Mutating a minibinder against bacterial inorganic pyrophosphatase

The starting design was a 69-residue minibinder with two helices, and it had no reliably predicted position on its target, a bacterial inorganic pyrophosphatase.

Target sequence: MNLEKIGHGESPDKVHALIEIPYGSNIKYELDKESGAIWVDRVMYSAMFYPANYGFVPNTLAADGDPADIMVLCDYPVVPGSVIKCRLIGVLVMEDESGMDEKLLAVPVSKVDPTYDHITTIEDLPKHTLDKIKNFFETYKILEPNKWVKVKEYKGKEEAEKILEEAIQNYK

Starting design: VSEAEIEELRKKAIRAFRSLIKKIRDAARRLRDAGGNPNDPSVRRAMIRVKRAFKFFMQWAEKYLEALQ

In silico complex, binder last:
């Protein structure tokens, strides 16, 4: 797997998301960049399942020095290691024991999946979908000692674009 | 540089430092789980993150120190 050739795509409307953890997974998969394989890191301690396809944007460095995290809303799980073209719609802001954390939120581009073509901002999503994502991140670490998450708020596409653009610049 | 710019640089350095500490703790946990084997793939992945986080912290810390001069 060649992350440099995959790249970050074109922010904000044709972003490349490399998915590590499929929608509905109780397994935490992790890309091993050295081998290019997807490893099982662990089965989650809680009986919870990822509420979206979850991964990162290649060739980015977020404010914490990791690649920018991204969730891609799709009704189906994608195979770990898949790259999906998506467009940003917002960002979920939270805090954990290590400080502030942001998770970009996106939907597939129309060519990949037109199901979400009517969604341009967080407010266009069903409220219960947003509540499920929030609840997942607030609780999924509860059985892990000394780990906690406080979800702060969803922010719109403009803030998500700013975060991603900064992460792209930080990588260079 | 303004006081506001100095404060922003300080915040970025501190956030990068907290991330570095988190990654060091993760690497130590993985090393124990691997019976002390530094060549275990899980340990090697964690160490890559430590090295990257260290470089990122050093970059922001240097910018902050330069702004104080």
């Amino acid at each position: 797997m060649n992350l440099e050739k995959i790249g970050h795509g074109e922010s904000p409307d044709k972003v490349h998301a490399l998915i590590e953890i499929p929608y509905g997974s109780n397994i935490k998969y992790e890309l091993d960049k050295e081998s290019g394989a997807i490893w099982v890191d662990r089965v989650m301690y809680s009986a919870m399942f990822y509420p979206a396809n979850y991964g990162f944007v290649p060739n980015t460095l977020a404010a914490d020095g990791d690649p920018a995290d991204i969730m891609v809303l799709c009704d189906y799980p994608v195979v770990p290691g898949s790259v999906i073209k998506c467009r940003l719609i917002g960002v979920l802001v939270m805090e954990d024991e290590s400080g502030m954390d942001e998770k970009l939120l996106a939907v597939p581009v129309s060519k990949v999946d037109p199901t979400y073509d009517h969604i341009t901002t967080i407010e266009d999503l069903p409220k219960h979908t947003l509540d499920k994502i929030k609840n997942f991140f607030e609780t999924y670490k509860i059985l892990e000692p000394n780990k906690w998450v406080k979800v702060k708020e969803y922010k719109g596409k403009e803030e998500a674009e700013k975060i991603l653009e900064e992460a792209i610049q930080n990588y260079k | 540089v303004s006081e506001a710019e100095i404060e922003e640089l300080r915040k970025k350095a501190i956030r990068a430092f907290r991330s570095l500490i988190k990654k060091i703790r993760d690497a130590a946990r993985r090393l124990r789980d691997a019976g002390g084997n530094p060549n275990d793939p899980s340990v090697r992945r964690a160490m890559i993150r430590v090295k990257r986080a260290f470089k990122f912290f050093m970059q922001w810390a240097e910018k902050y120190l330069e702004a104080l001069q």

Every structure and every effect on binding described here was computed, not measured. Each mutant was made from the best design so far, the incumbent, and judged against it.

1. The first mutant carried K22L in helix 1, where the lysine had no identifiable partner. For this binder, the mutation was predicted to hinder binding. Neither design settled clearly on the target, so contacts could not explain why.

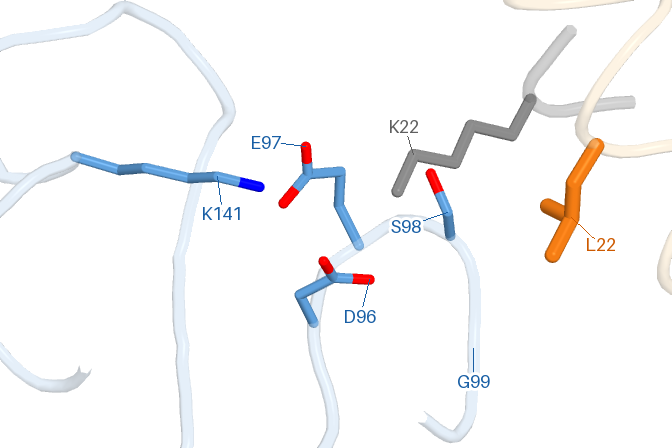
K22L is shown with the old side chain in gray, the new one in orange, and target residues including D96, E97 and S98 in blue. Only one of the repeated predictions is pictured each time, with dashes for its possible hydrogen bonds; the description keeps to bonds found in a majority of the models.

2. R45Y exchanged a helix 2 arginine, its contacts unknown, for an aromatic residue. By the prediction, it probably left the binder holding the target less tightly. Placement stayed uncertain, so blaming the lost charge would only be a guess.

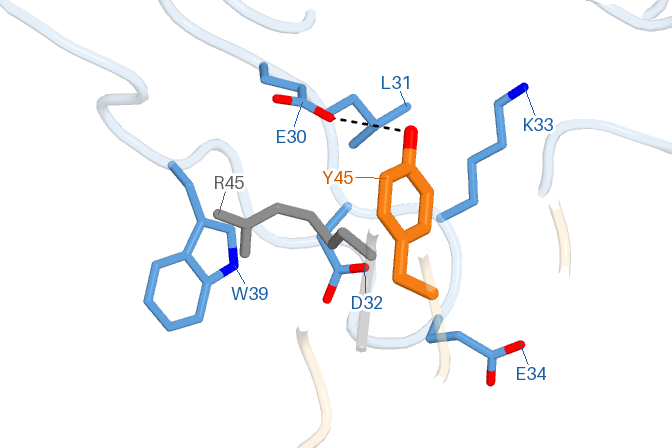
R45Y is shown with target residues E30 through E34 and W39.

3. R15P replaced a helix 1 arginine, again with no assignable contacts. Introduced into this binder, it was a predicted setback for binding. No dependable pose emerged, though proline, which lacks a backbone amide hydrogen, may have disturbed the helix.

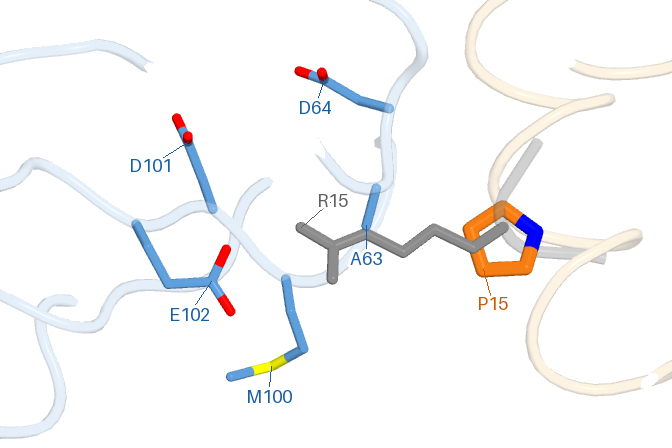
R15P appears beside the target's A63, D64, M100 and E102.

4. K23H and R29E changed two basic residues in helix 1 of the still unplaced starting design. Their predicted effect on binding, judged against the incumbent, was an improvement, and both were carried forward. The binder now had a defined position, with H23 hydrogen-bonded to the target's D66 and E29 making no lasting contact. The histidine's bond may have helped seat the helix, but neither mutation was tested alone.

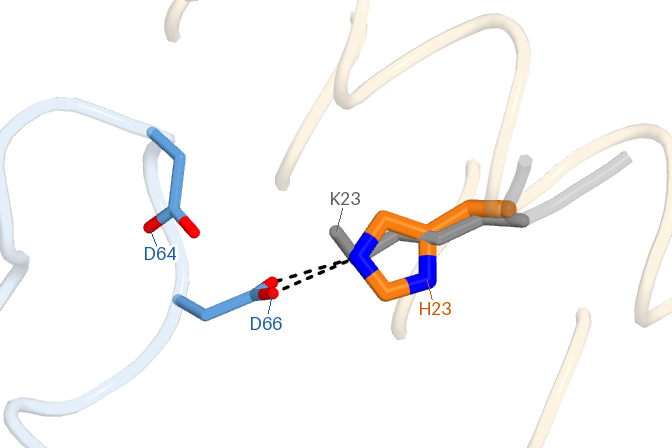
K23H is shown with the target's D64 and D66.

5. R44L and F56L came together in helix 2. R44 had formed a salt bridge with the target's E34, while F56 lay against target residues L61, A63, D64, G65 and N170. Predicted binding with the pair worsened greatly, and both were discarded. The binder's position became uncertain again. Leucine offers neither a charge nor a broad ring, and either loss could have been responsible.

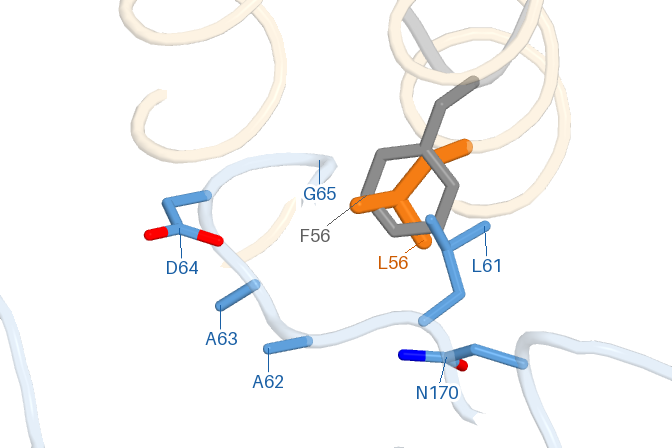
F56L appears among target residues L61 through G65 and N170.

6. R49E reversed the charge of a helix 2 arginine paired with the target's E30. When it was introduced, what we saw was much looser predicted binding, and the incumbent stayed. The mutant found no clear placement, plausibly because an attraction to that glutamate had become a repulsion.

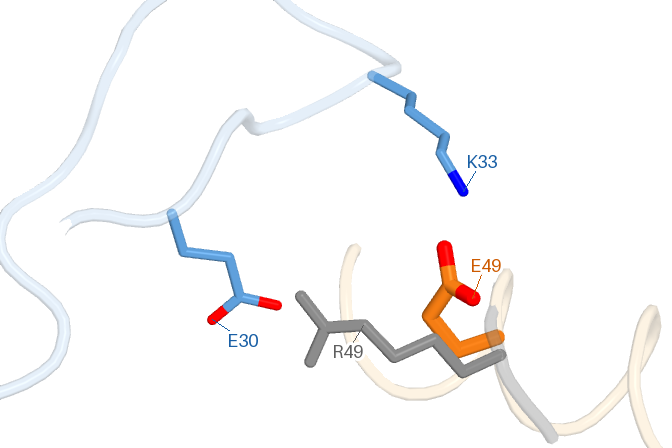
R49E is shown with the target's E30 and K33.

7. K22L returned, now with P41L in helix 2. K22 had made a salt bridge to the target's D66 and touched its S98, while P41 rested on the target's W39. For this binder, the pair was predicted to hinder binding severely, and it was dropped. The pose lost its definition, perhaps through the missing salt bridge, the disrupted proline packing, or both.

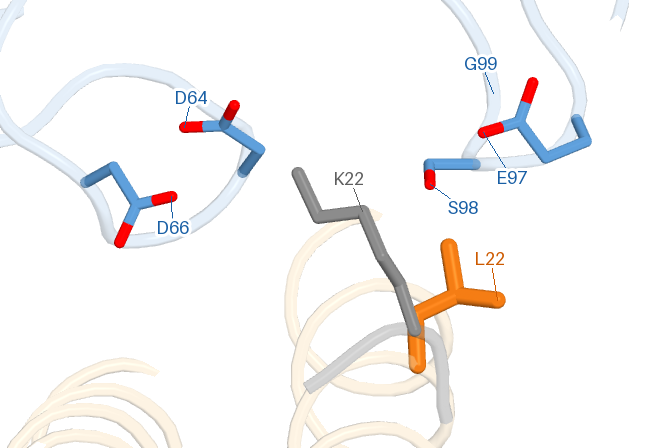
K22L appears beside the target's D64, D66 and S98.

8. K22R and P41K altered the same lysine and proline, the partners of the target's D66, S98 and W39. They probably left the binder holding far less tightly, according to the prediction, and were not kept. Again no reliable pose formed. Preserving the charge at position 22 was not enough here: arginine may have fitted poorly, or losing P41 may have damaged both double mutants.

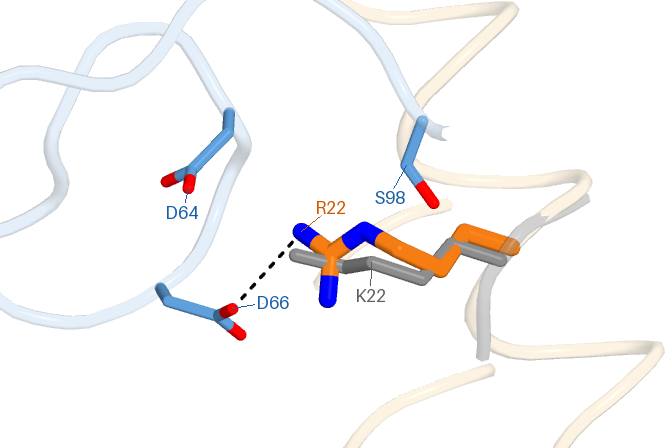
K22R is shown with the target's D64, D66 and S98.

9. Q59R replaced a helix 2 glutamine that had no consistent contact with the target. Introduced into this binder, it was a predicted improvement for binding and joined the incumbent. R59 hydrogen-bonded to the backbone of the target's N170, suggesting that the longer side chain reached a partner that glutamine could not.

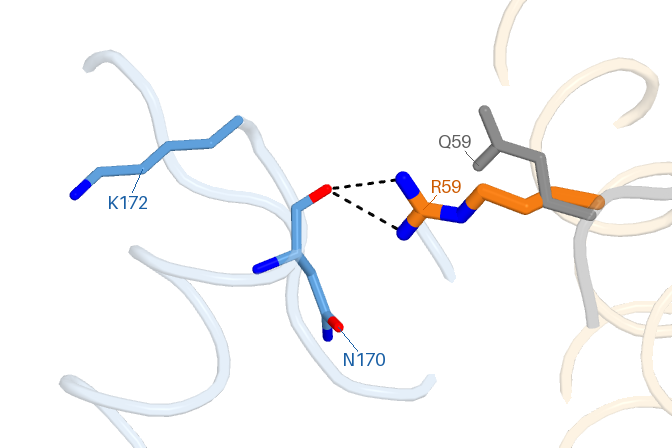
Q59R appears beside the target's N170 and K172.

10. R15L and R30V made two helix 1 positions hydrophobic. R15 had lain against the target's A63, D64 and M100, hydrogen-bonding to that methionine's backbone and pairing with the target's E102. R30 had formed salt bridges with the target's E30 and D41. The computed effect on binding, judged against the incumbent, was a large reduction, so neither was kept. The mutant could not be placed with confidence, likely because nonpolar side chains could not supply those charged interactions.

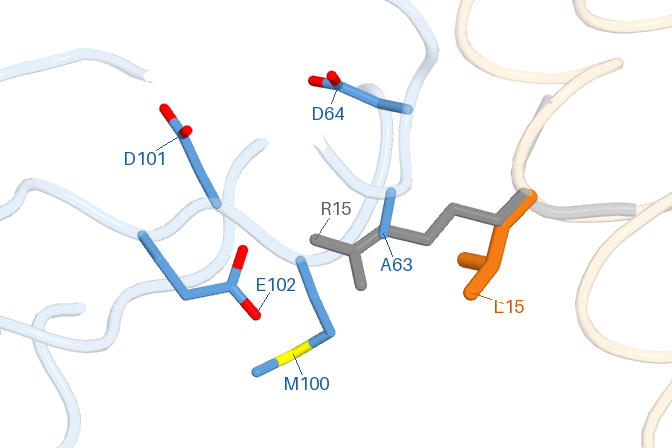
R15L is laid onto the earlier design's pose, near the target's A63, D64, M100 and E102.

11. A53T enlarged a helix 2 alanine that had made no regular contact. Predicted binding with this mutation improved, and it was carried forward. T53 packed against the target's G65, although the binder's R15 stopped touching the target's D64. Glycine leaves its backbone accessible, and threonine probably filled a small gap there.

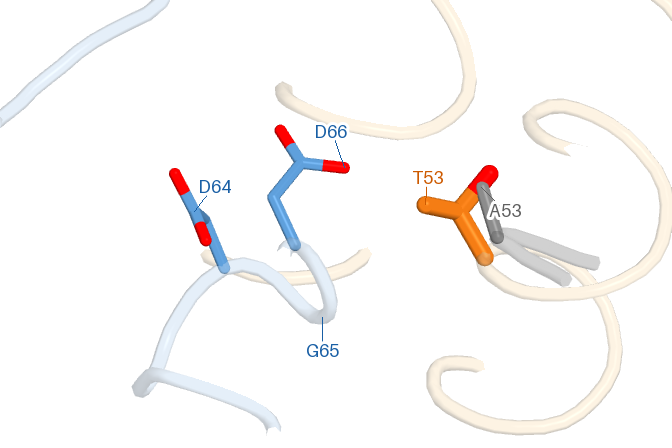
A53T is shown with the target's D64, G65 and D66.

12. E62R reversed the charge of a helix 2 glutamate with no stable partner on the target. With it introduced, we saw tighter predicted binding, and this mutant became the incumbent. R62 had no stable partner either, so contacts did not explain the gain. A more positive binder may simply have suited this acidic site.

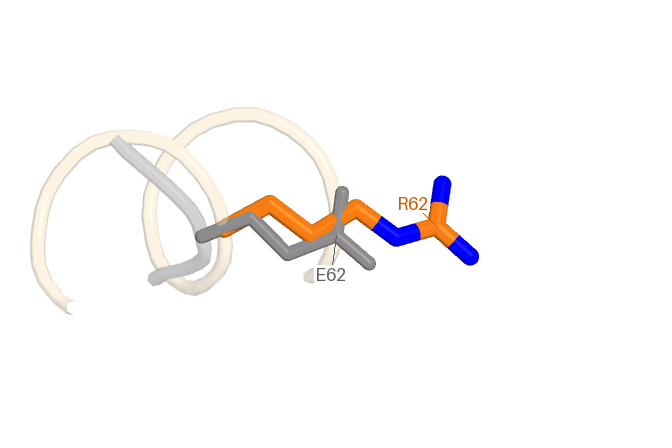
E62R is shown with no target residue close enough to be drawn.

13. A16L added bulk in helix 1, where alanine had only grazed the target's A63. For this binder, it was predicted to hinder binding greatly, and alanine stayed. L16 packed against the target's D64, but the binder's K22 lost its salt bridge to the target's D66, and H23 its packing there. The binder's I48 also came away from the target's E34. The leucine seemed to have wedged the binder out of position.

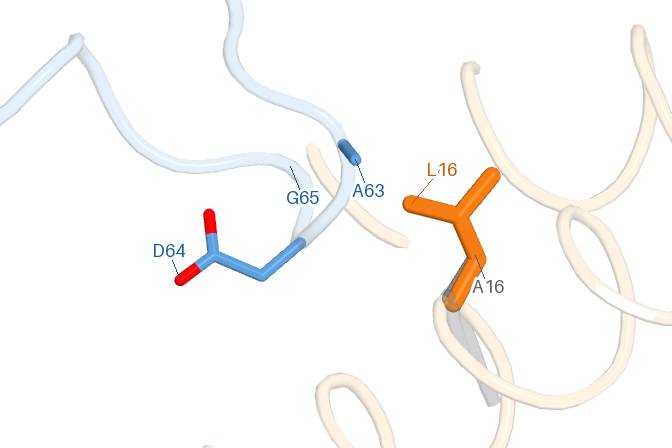
A16L appears beside the target's A63, D64 and G65.

14. R15W and R49N removed an arginine from each helix. R15 had engaged the target's A63, M100 and E102, and R49 its E30. As modelled, the pair probably left the binder attached far less tightly, and it was set aside. W15 kept the packing and backbone hydrogen bond and also touched the target's D64, but made no salt bridge, while N49 held no persistent contact. The binder's R45 lost its bridge to the target's D32, and R52 its packing on the target's P67. Aromatic packing apparently could not make up for the lost charge pairs.

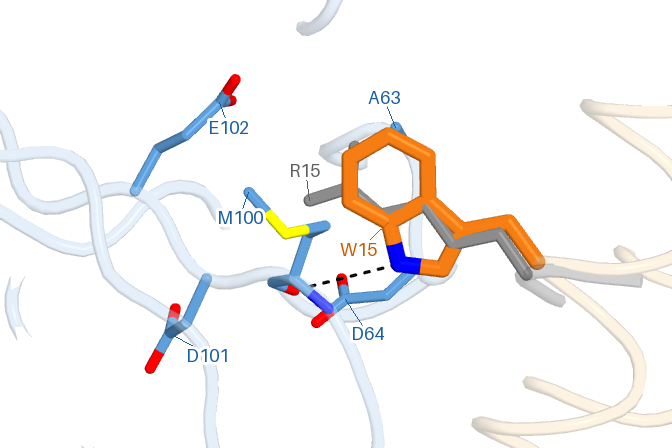
R15W is shown with the target's A63, D64, M100 and E102.

15. R45H and R52E both fell in helix 2. R45 had packed against the target's E30, D32 and W39, forming salt bridges with the acids. R52 had touched the target's L61 and P67, bonded to its G65 backbone and paired with its D66, while lying near its positively charged K33. Predicted binding with these mutations worsened sharply, and the incumbent stood. H45 touched and hydrogen-bonded to the target's E30, and E52 paired with its K33, but the binder's R49 lost its salt bridge. The new charge pair was probably worth less than the arginine contacts given up.

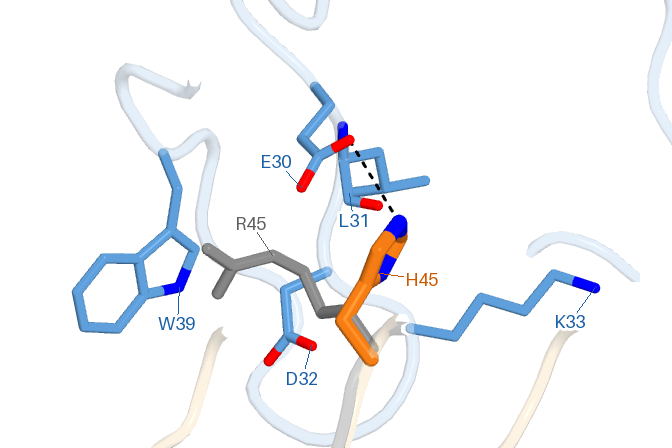
R45H appears beside the target's E30, D32 and W39.

16. R30H shortened the helix 1 residue that had bridged the target's E30 and D41. Its predicted effect on binding, judged against the incumbent, was a large reduction, and it was not kept. H30 merely brushed the target's D41. The binder's R45 lost its packing on the target's E30 and its bridge to D32, and I48 left the target's E34. Histidine, shorter and mostly uncharged, likely could not hold these acids, a limitation valine would have shared in mutant 10.

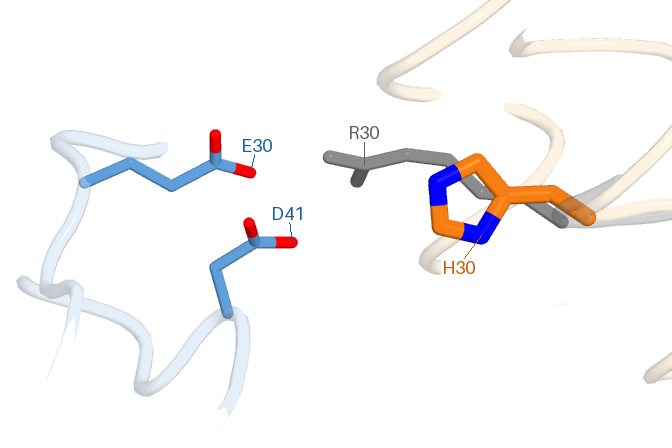
R30H is shown with the target's E30 and D41.

The best design overall was mutant 12, carrying K23H, R29E, A53T, Q59R and E62R. It was predicted to bind far better than the starting design, through a confidently modelled interface.

Final design: VSEAEIEELRKKAIRAFRSLIKHIRDAAERLRDAGGNPNDPSVRRAMIRVKRTFKFFMRWARKYLEALQ

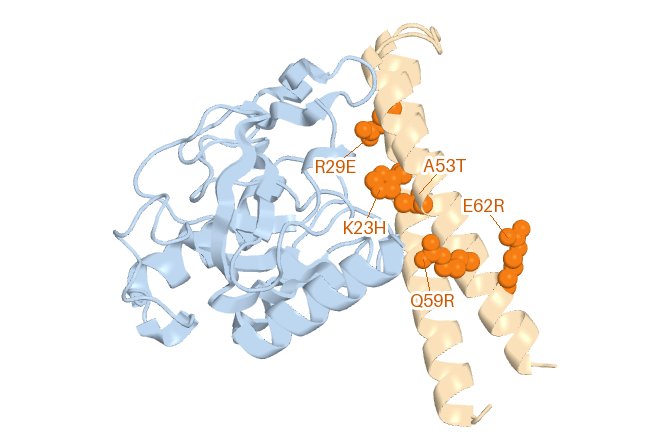
The final complex is shown with the target in pale blue, the binder in pale orange, and side chains that differ from the start as orange spheres.

What the predictions favored was a binder presenting long, positive side chains to an acidic surface. The binder's R30, R45 and R49 converged on the target's E30, and single mutations made the clearest case for arginine at 30 and 49. The binder's R15 and R44 paired with the target's E102 and E34, respectively, while K22, H23 and R52 gathered around the target's D66. The evidence for these came mostly from paired mutations.

The predictions also favored close, uncrowded packing: binder P41 on target W39, binder F56 across the target's L61 to G65 loop, and a modest threonine at 53. Arginine helped at 59, where it reached the target's backbone, and at 62, without a lasting contact. They argued against bulk at 16, against neutral or acidic replacements for the interface arginines, and against gaining a new contact at the expense of established salt bridges.